# Reviewing a minibinder against Nostoc All9031

The target is the All9031 protein from Nostoc.

Target sequence: MKQNQKLFLTIKRRVDSSEGQLLKYLKTEPFDLGTLPEIVMLTLKQHWSPFAMSADGVDGEQLRQRAIWAIEQLEAQAALIRAVFLEPAVVKTQTIANQGQAQQTNGFSDNGFLPQTSSRNHNSSN

Starting binder sequence: ESFSSSSSSSSEKERQLKQLGKNVDKVLKPAIKRLKKLKKSGGDDDEIYQGPLKRIKMIIKLFQILFQKILNSQ

All structures and binding effects described here are predicted by computation; none has been measured.

## Along the two binder helices

The first variant, E47V/I48L/P52A, ranks worse than the starting design. In the start, these helix 2 residues supply a salt bridge from E47 to target K45, a backbone hydrogen bond from I48 to target W69, and contact between P52 and target Q73. The variant cannot be placed reliably on the target. Valine cannot keep the salt bridge, which is one possible cost.

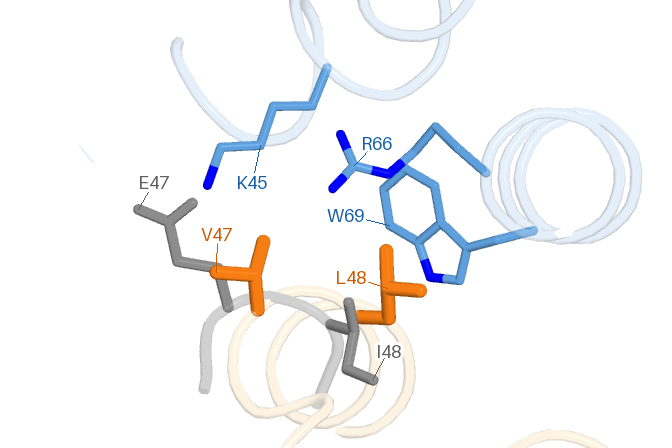
I48L and E47V near target K45, R66 and W69, with old side chains in gray, new ones in orange and target residues in blue. The close-ups each come from a single predicted structure, whose polar contacts are dashed; the discussion ignores those that don't recur across predictions.

R55E/L62I is expected to be a far weaker binder than the start. Binder R55 hydrogen-bonds to target Q73 and Q77 and lies against A76, while binder L62 meets target F31 and V84. The variant has no dependable pose. Replacing a long hydrogen-bond donor with a shorter acid is a likely problem, though the branching of isoleucine may also matter.

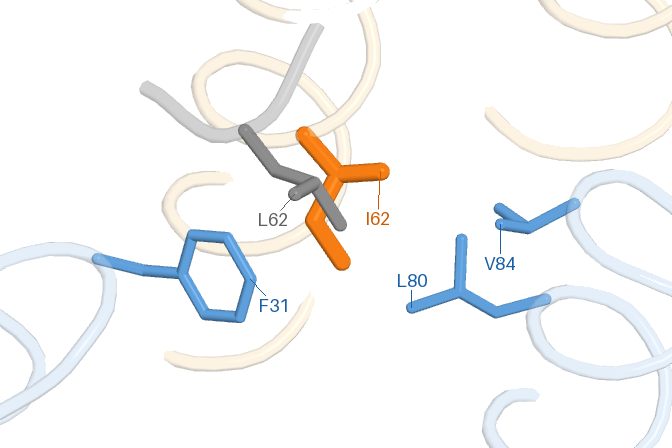
L62I beside target F31, L80 and V84.

K37R/G43V ranks better and becomes the running best. On helix 1, K37 only grazes target E72, whereas R37 forms a salt bridge with it, plausibly helped by arginine's reach and broad charged group. Binder loop position 43 has no lasting contact before or after, and binder I48 gains packing against target W69. The salt bridge is an appealing explanation, but neither mutation is tested alone.

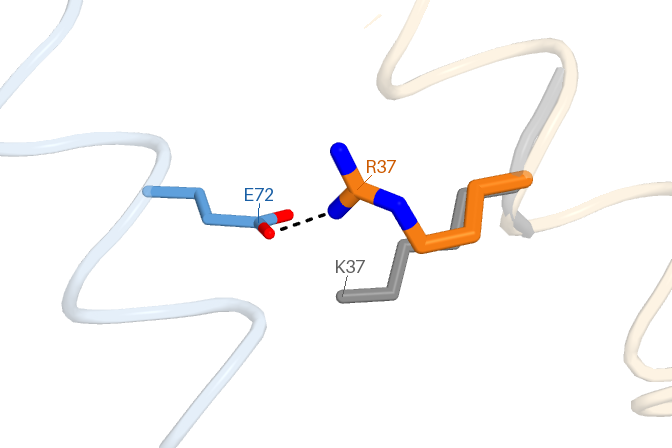
K37R and target E72, with the old binder laid onto the new pose.

Adding K26R/P52V gives a variant that ranks far worse. In the running best, binder K26 pairs with target E87 and binder P52 rests on target Q73. Arginine keeps the charge, while valine replaces a rigid ring with a branched side chain. With no trustworthy model of this complex, the cause remains open.

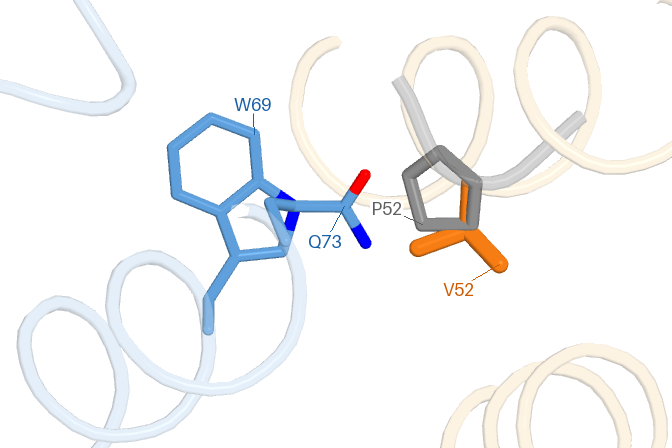
P52V near target W69 and Q73, with the variant laid onto the earlier pose.

G51T/R55Q also ranks far worse than the running best. Binder G51 sits at the edge of contact with target L42 and Q73, where threonine may need more room than is available. Glutamine lacks the charge and reach that binder R55 brings to target Q73 and Q77. Both explanations are inferences, since the variant's placement is uncertain.

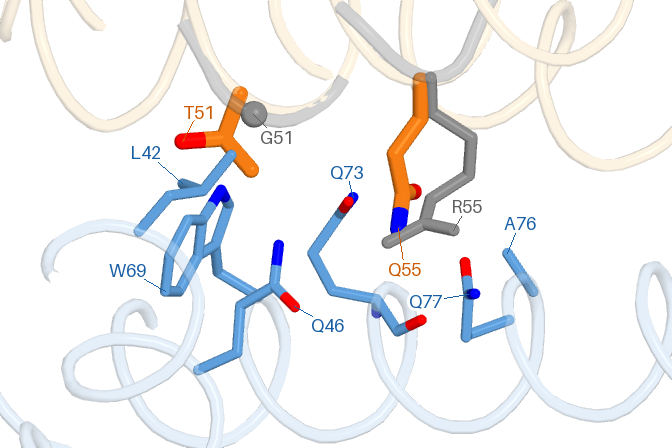
R55Q and G51T laid onto the earlier pose, among target L42, Q46, W69, Q73, A76 and Q77.

With Q16E/N23R/L38F, the design is expected to be a much weaker binder. Along helix 1, Q16 rests against target V90, N23 skims target A83 and E87, and L38 just reaches target W69. The mutations add charge and bulk to these mostly light contacts, but no reliable pose emerges to show which is poorly tolerated.

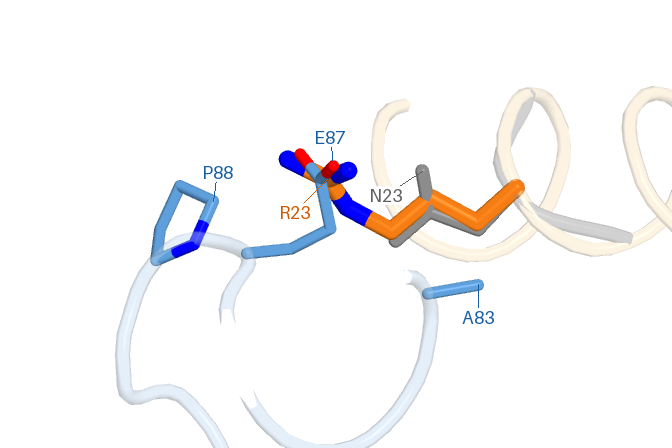
N23R laid onto the earlier pose, near target A83, E87 and P88.

The single mutation I59V ranks worse. Both side chains at this helix 2 position contact target L80, but valine is one carbon smaller. The result suggests that the hydrophobic contact benefits from the fuller coverage of isoleucine.

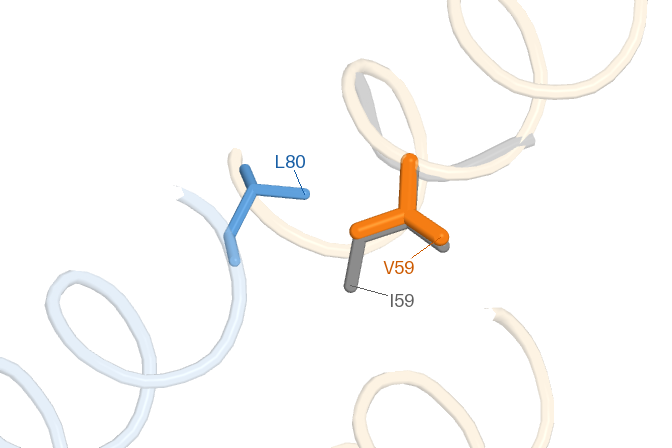
I59V against target L80, with the old binder laid onto the new pose.

K69Q ranks about the same and is not carried forward. Near the end of helix 2, lysine brushes target Q99, and glutamine instead brushes target N111 and G112. Such marginal contacts fit a position where charge matters little.

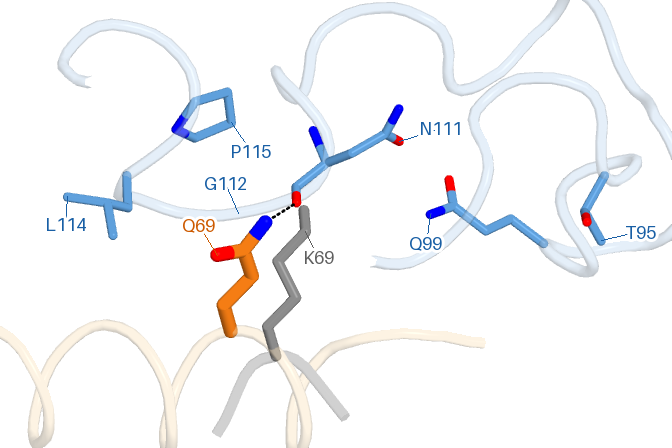
K69Q with target T95, Q99, N111, G112, L114 and P115.

## The target helix around W69 and Q73

R34N/I48M/P52Y is expected to be a stronger binder and becomes the running best. Binder M48 keeps the backbone hydrogen bond and packing that I48 makes with target W69, and its flexible side chain extends to target Q65 and R66. Binder Y52 retains contact with target Q73, adds packing against W69 and hydrogen-bonds to E72. Binder N34 lies against target E72, as the arginine did.

The pose shifts, bringing binder S41 and V43 onto target Q65 and binder E47 into a salt bridge with target R66, while binder R55 loses its packing against target Q73. Broader coverage of this helix probably explains the gain, though no one mutation can be credited.

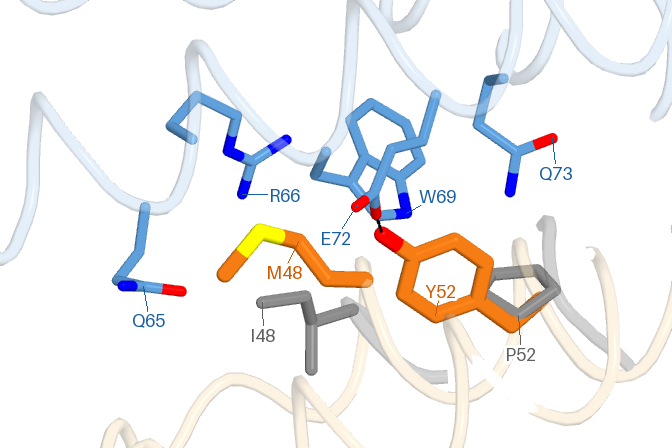
I48M and P52Y with target Q65, R66, W69, E72 and Q73.

Against this running best, G51T/R55Y/K61F ranks far worse. Binder T51 contacts target L42 and W69 in place of glycine's backbone hydrogen bond to Q73. Binder Y55 reaches target L80 and bonds to the backbone of A76 and Q77, but gives up arginine's bonds to Q73. Binder F61 keeps target F31 and loses D32. As the pose shifts, binder M48 and K57 lose hydrogen bonds too, so the added hydrophobic contact seems a poor trade for the polar network.

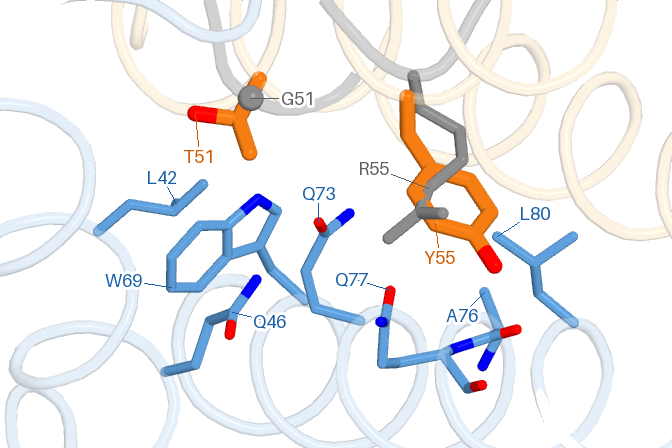
R55Y and G51T among target L42, Q46, W69, Q73, A76, Q77 and L80.

On its own, R55H ranks worse. Histidine still hydrogen-bonds to target Q77 and contacts A76, and it adds L80, but the bonds to target Q73 disappear. Binder G51 also loses its bond to that glutamine, and binder S41 leaves target Q65. This variant isolates position 55 and suggests that arginine's value lies in spanning both target glutamines.

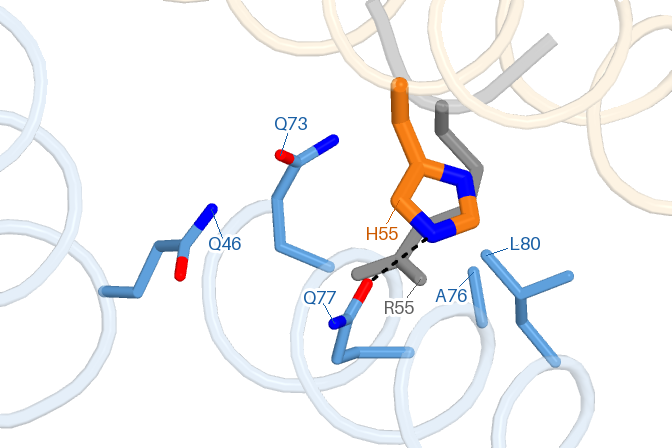
R55H with target Q46, Q73, A76, Q77 and L80.

A far weaker binder is expected from E47A/M48S/K54R. Binder A47 forfeits the salt bridges to target K45 and R66, and the short S48 retains target W69 but no longer reaches Q65 or R66. Binder K54 bonds to the backbone of target L33 and contacts L42, whereas arginine only grazes L33. The salt bridge from binder K26 and the backbone bond from binder G51 also vanish, leaving losses too widespread to assign to one mutation.

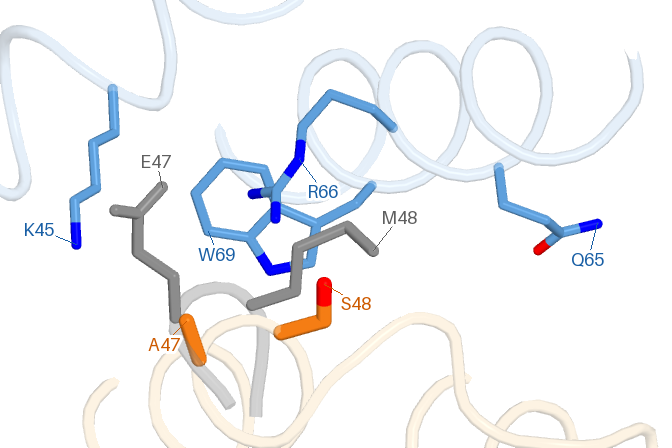
M48S and E47A near target K45, Q65, R66 and W69.

E47K/M48W/F63G likewise ranks far worse. Binder K47 replaces the salt bridges to target K45 and R66 with a charge that both should repel. Binder W48 contacts target K45, R66 and W69 but misses Q65, and G63 removes the binder's aromatic contact with target L80. The pose moves, and binder S41, G51 and K61 lose contacts. Whatever tryptophan offers, it does not offset the accompanying changes.

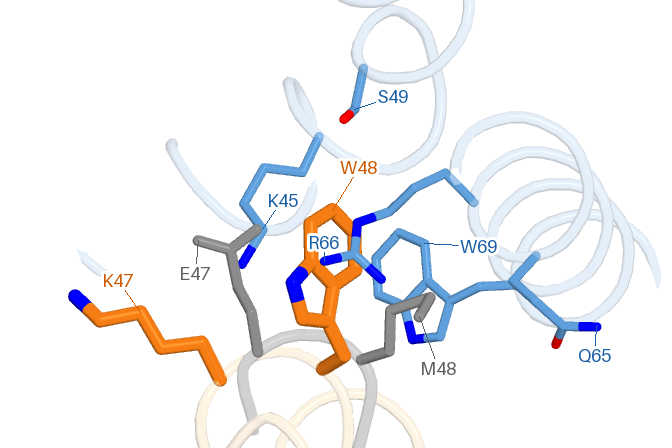
M48W and E47K near target K45, S49, Q65, R66 and W69.

## The hydrophobic patch and the periphery

Q19G/M58A/L66V ranks worse. Binder M58 spans target F31, L33 and L80, of which alanine reaches only L33. Binder G19 loses target A89, and V66 loses target V84 and F113. Binder K57 also lets go of target D32, although binder R55 regains packing against target Q73. Every mutation shortens a side chain, so reduced surface contact is a reasonable explanation.

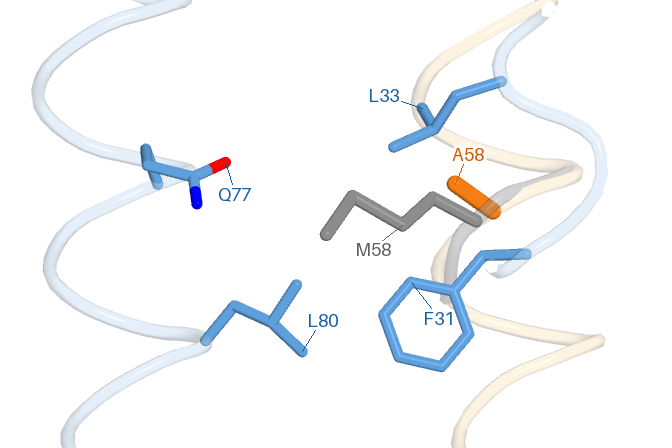
M58A with target F31, L33, Q77 and L80.

L20H is expected to be a stronger binder and is carried forward as the running best. Leucine and histidine both make only glancing contact with target A89, so the position's own contacts do not explain the gain. One turn along helix 1, binder N23 gains packing against target A83 and a hydrogen bond to the backbone of target E87, which suggests an indirect effect on how the helix sits.

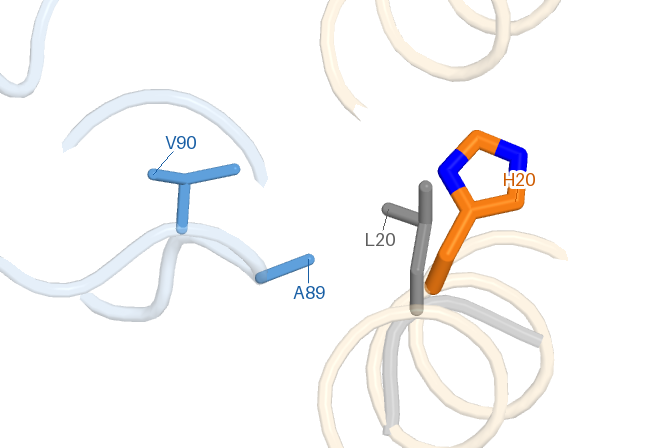
L20H near target A89 and V90.

E1S leaves the ranking essentially unchanged and is not kept. Neither residue at the binder's N terminus makes a lasting target contact. Binder L66 loses its contact with target V84 in this model, without evident cost.

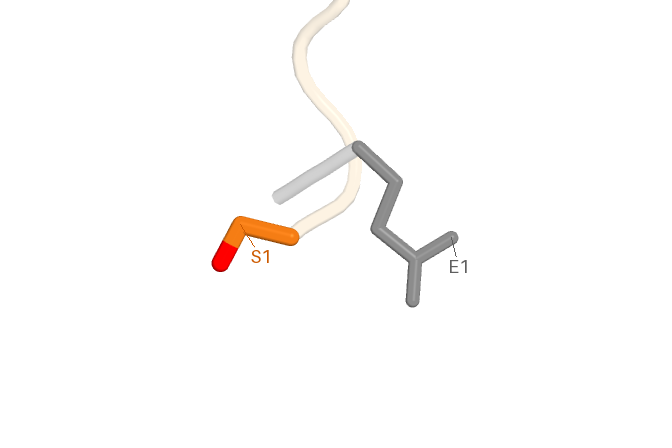
E1S, with no target residue close enough to be drawn.

## The target helix from Q65 to L80

R55Q/M58L/I70V ranks worse than the running best. Binder Q55 keeps target A76 and a hydrogen bond to Q77 but, like histidine, makes no bond to Q73. Binder L58 preserves methionine's contacts with target F31, L33 and L80, while V70 loses a faint contact with target A89 and V90. Binder I59 gains packing against target L80. Position 55 is the likeliest cause, given the result for R55H alone.

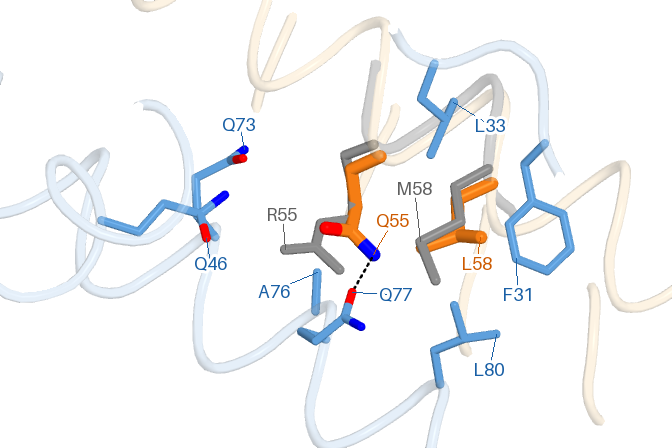
R55Q and M58L among target F31, L33, Q46, Q73, A76, Q77 and L80.

V27T/M48K is expected to be a much weaker binder. Binder T27 keeps valine's contacts with target A79 and L80 but brings a hydroxyl to that nonpolar surface. Binder K48 contacts target Q65 and W69 and bonds to the Q65 backbone, yet loses R66 and the hydrogen bond to W69. Binder R37 and V43 lose their interactions with target Q65, and G51 its bond to target Q73, though I59 gains target L80. Both the hydroxyl and a positive charge near target R66 may be costly.

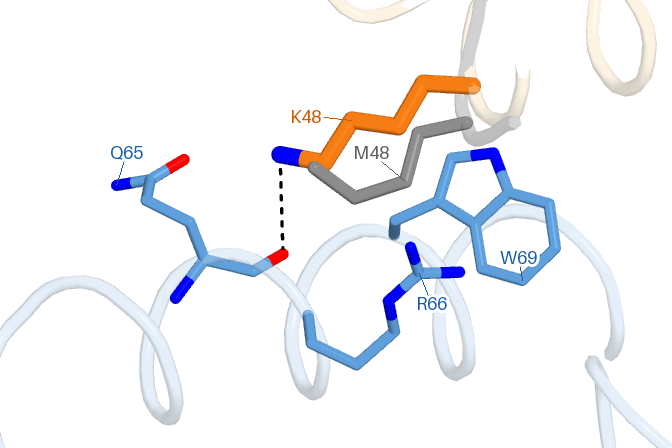
M48K beside target Q65, R66 and W69.

K26D/N34D/R55H ranks far worse. Binder D26 loses the salt bridge to target E87, D34 puts a negative charge next to target E72, and H55 again fails to bond to target Q73. In the shifted pose, binder N23, G51 and Y52 lose interactions, while I59 gains target L80. The drop exceeds that of R55H alone in an earlier background, suggesting that the added acids suit these target glutamates poorly.

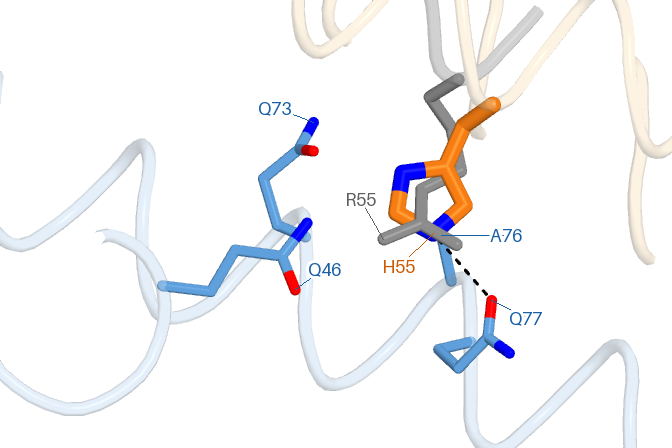
R55H with target Q46, Q73, A76 and Q77.

## The whole interface

The best design overall is the variant that added L20H. It carries L20H/R34N/K37R/G43V/I48M/P52Y, ranks far better than the start and has a confidently predicted interface.

Final binder sequence: ESFSSSSSSSSEKERQLKQHGKNVDKVLKPAIKNLKRLKKSGVDDDEMYQGYLKRIKMIIKLFQILFQKILNSQ

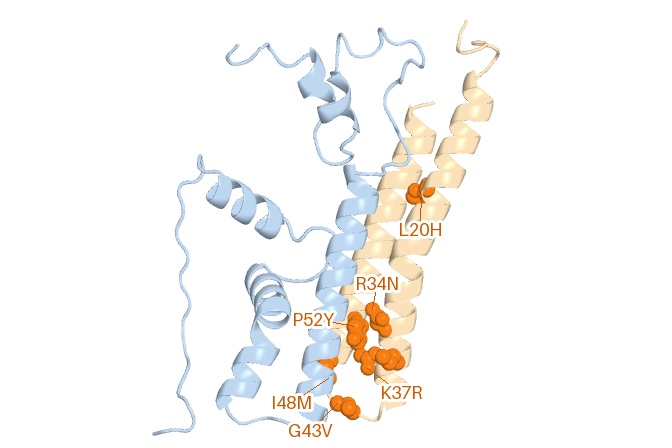
The final complex, with the target in pale blue, the binder in pale orange and side chains that differ from the start as orange spheres.

At the center of the interface, the predictions favor arginine at binder position 55, hydrogen-bonding to target Q73 and Q77. Every variant replacing it ranks worse, although only histidine is tested alone. They also favor glycine at 51, with methionine at 48 and tyrosine at 52 covering target W69 and its neighbors, all on evidence from combined mutations.

The target's hydrophobic patch of F31, L33, L80 and V84 is best served in these models by nonpolar side chains that fill it: binder V27, M58, I59, L62, F63 and L66. Around it, the predictions favor complementary charges, with binder K26 facing target E87, R37 facing target E72, E47 facing target K45 and R66, and K57 facing target D32. Histidine at binder position 20 is favored too, apparently indirectly.

The predictions argue against trimming the hydrophobic contacts, even by as little as I59V. With less certainty about each individual mutation, they also disfavor acids at binder positions 26 and 34, lysine at 47 or 48, and threonine at 51.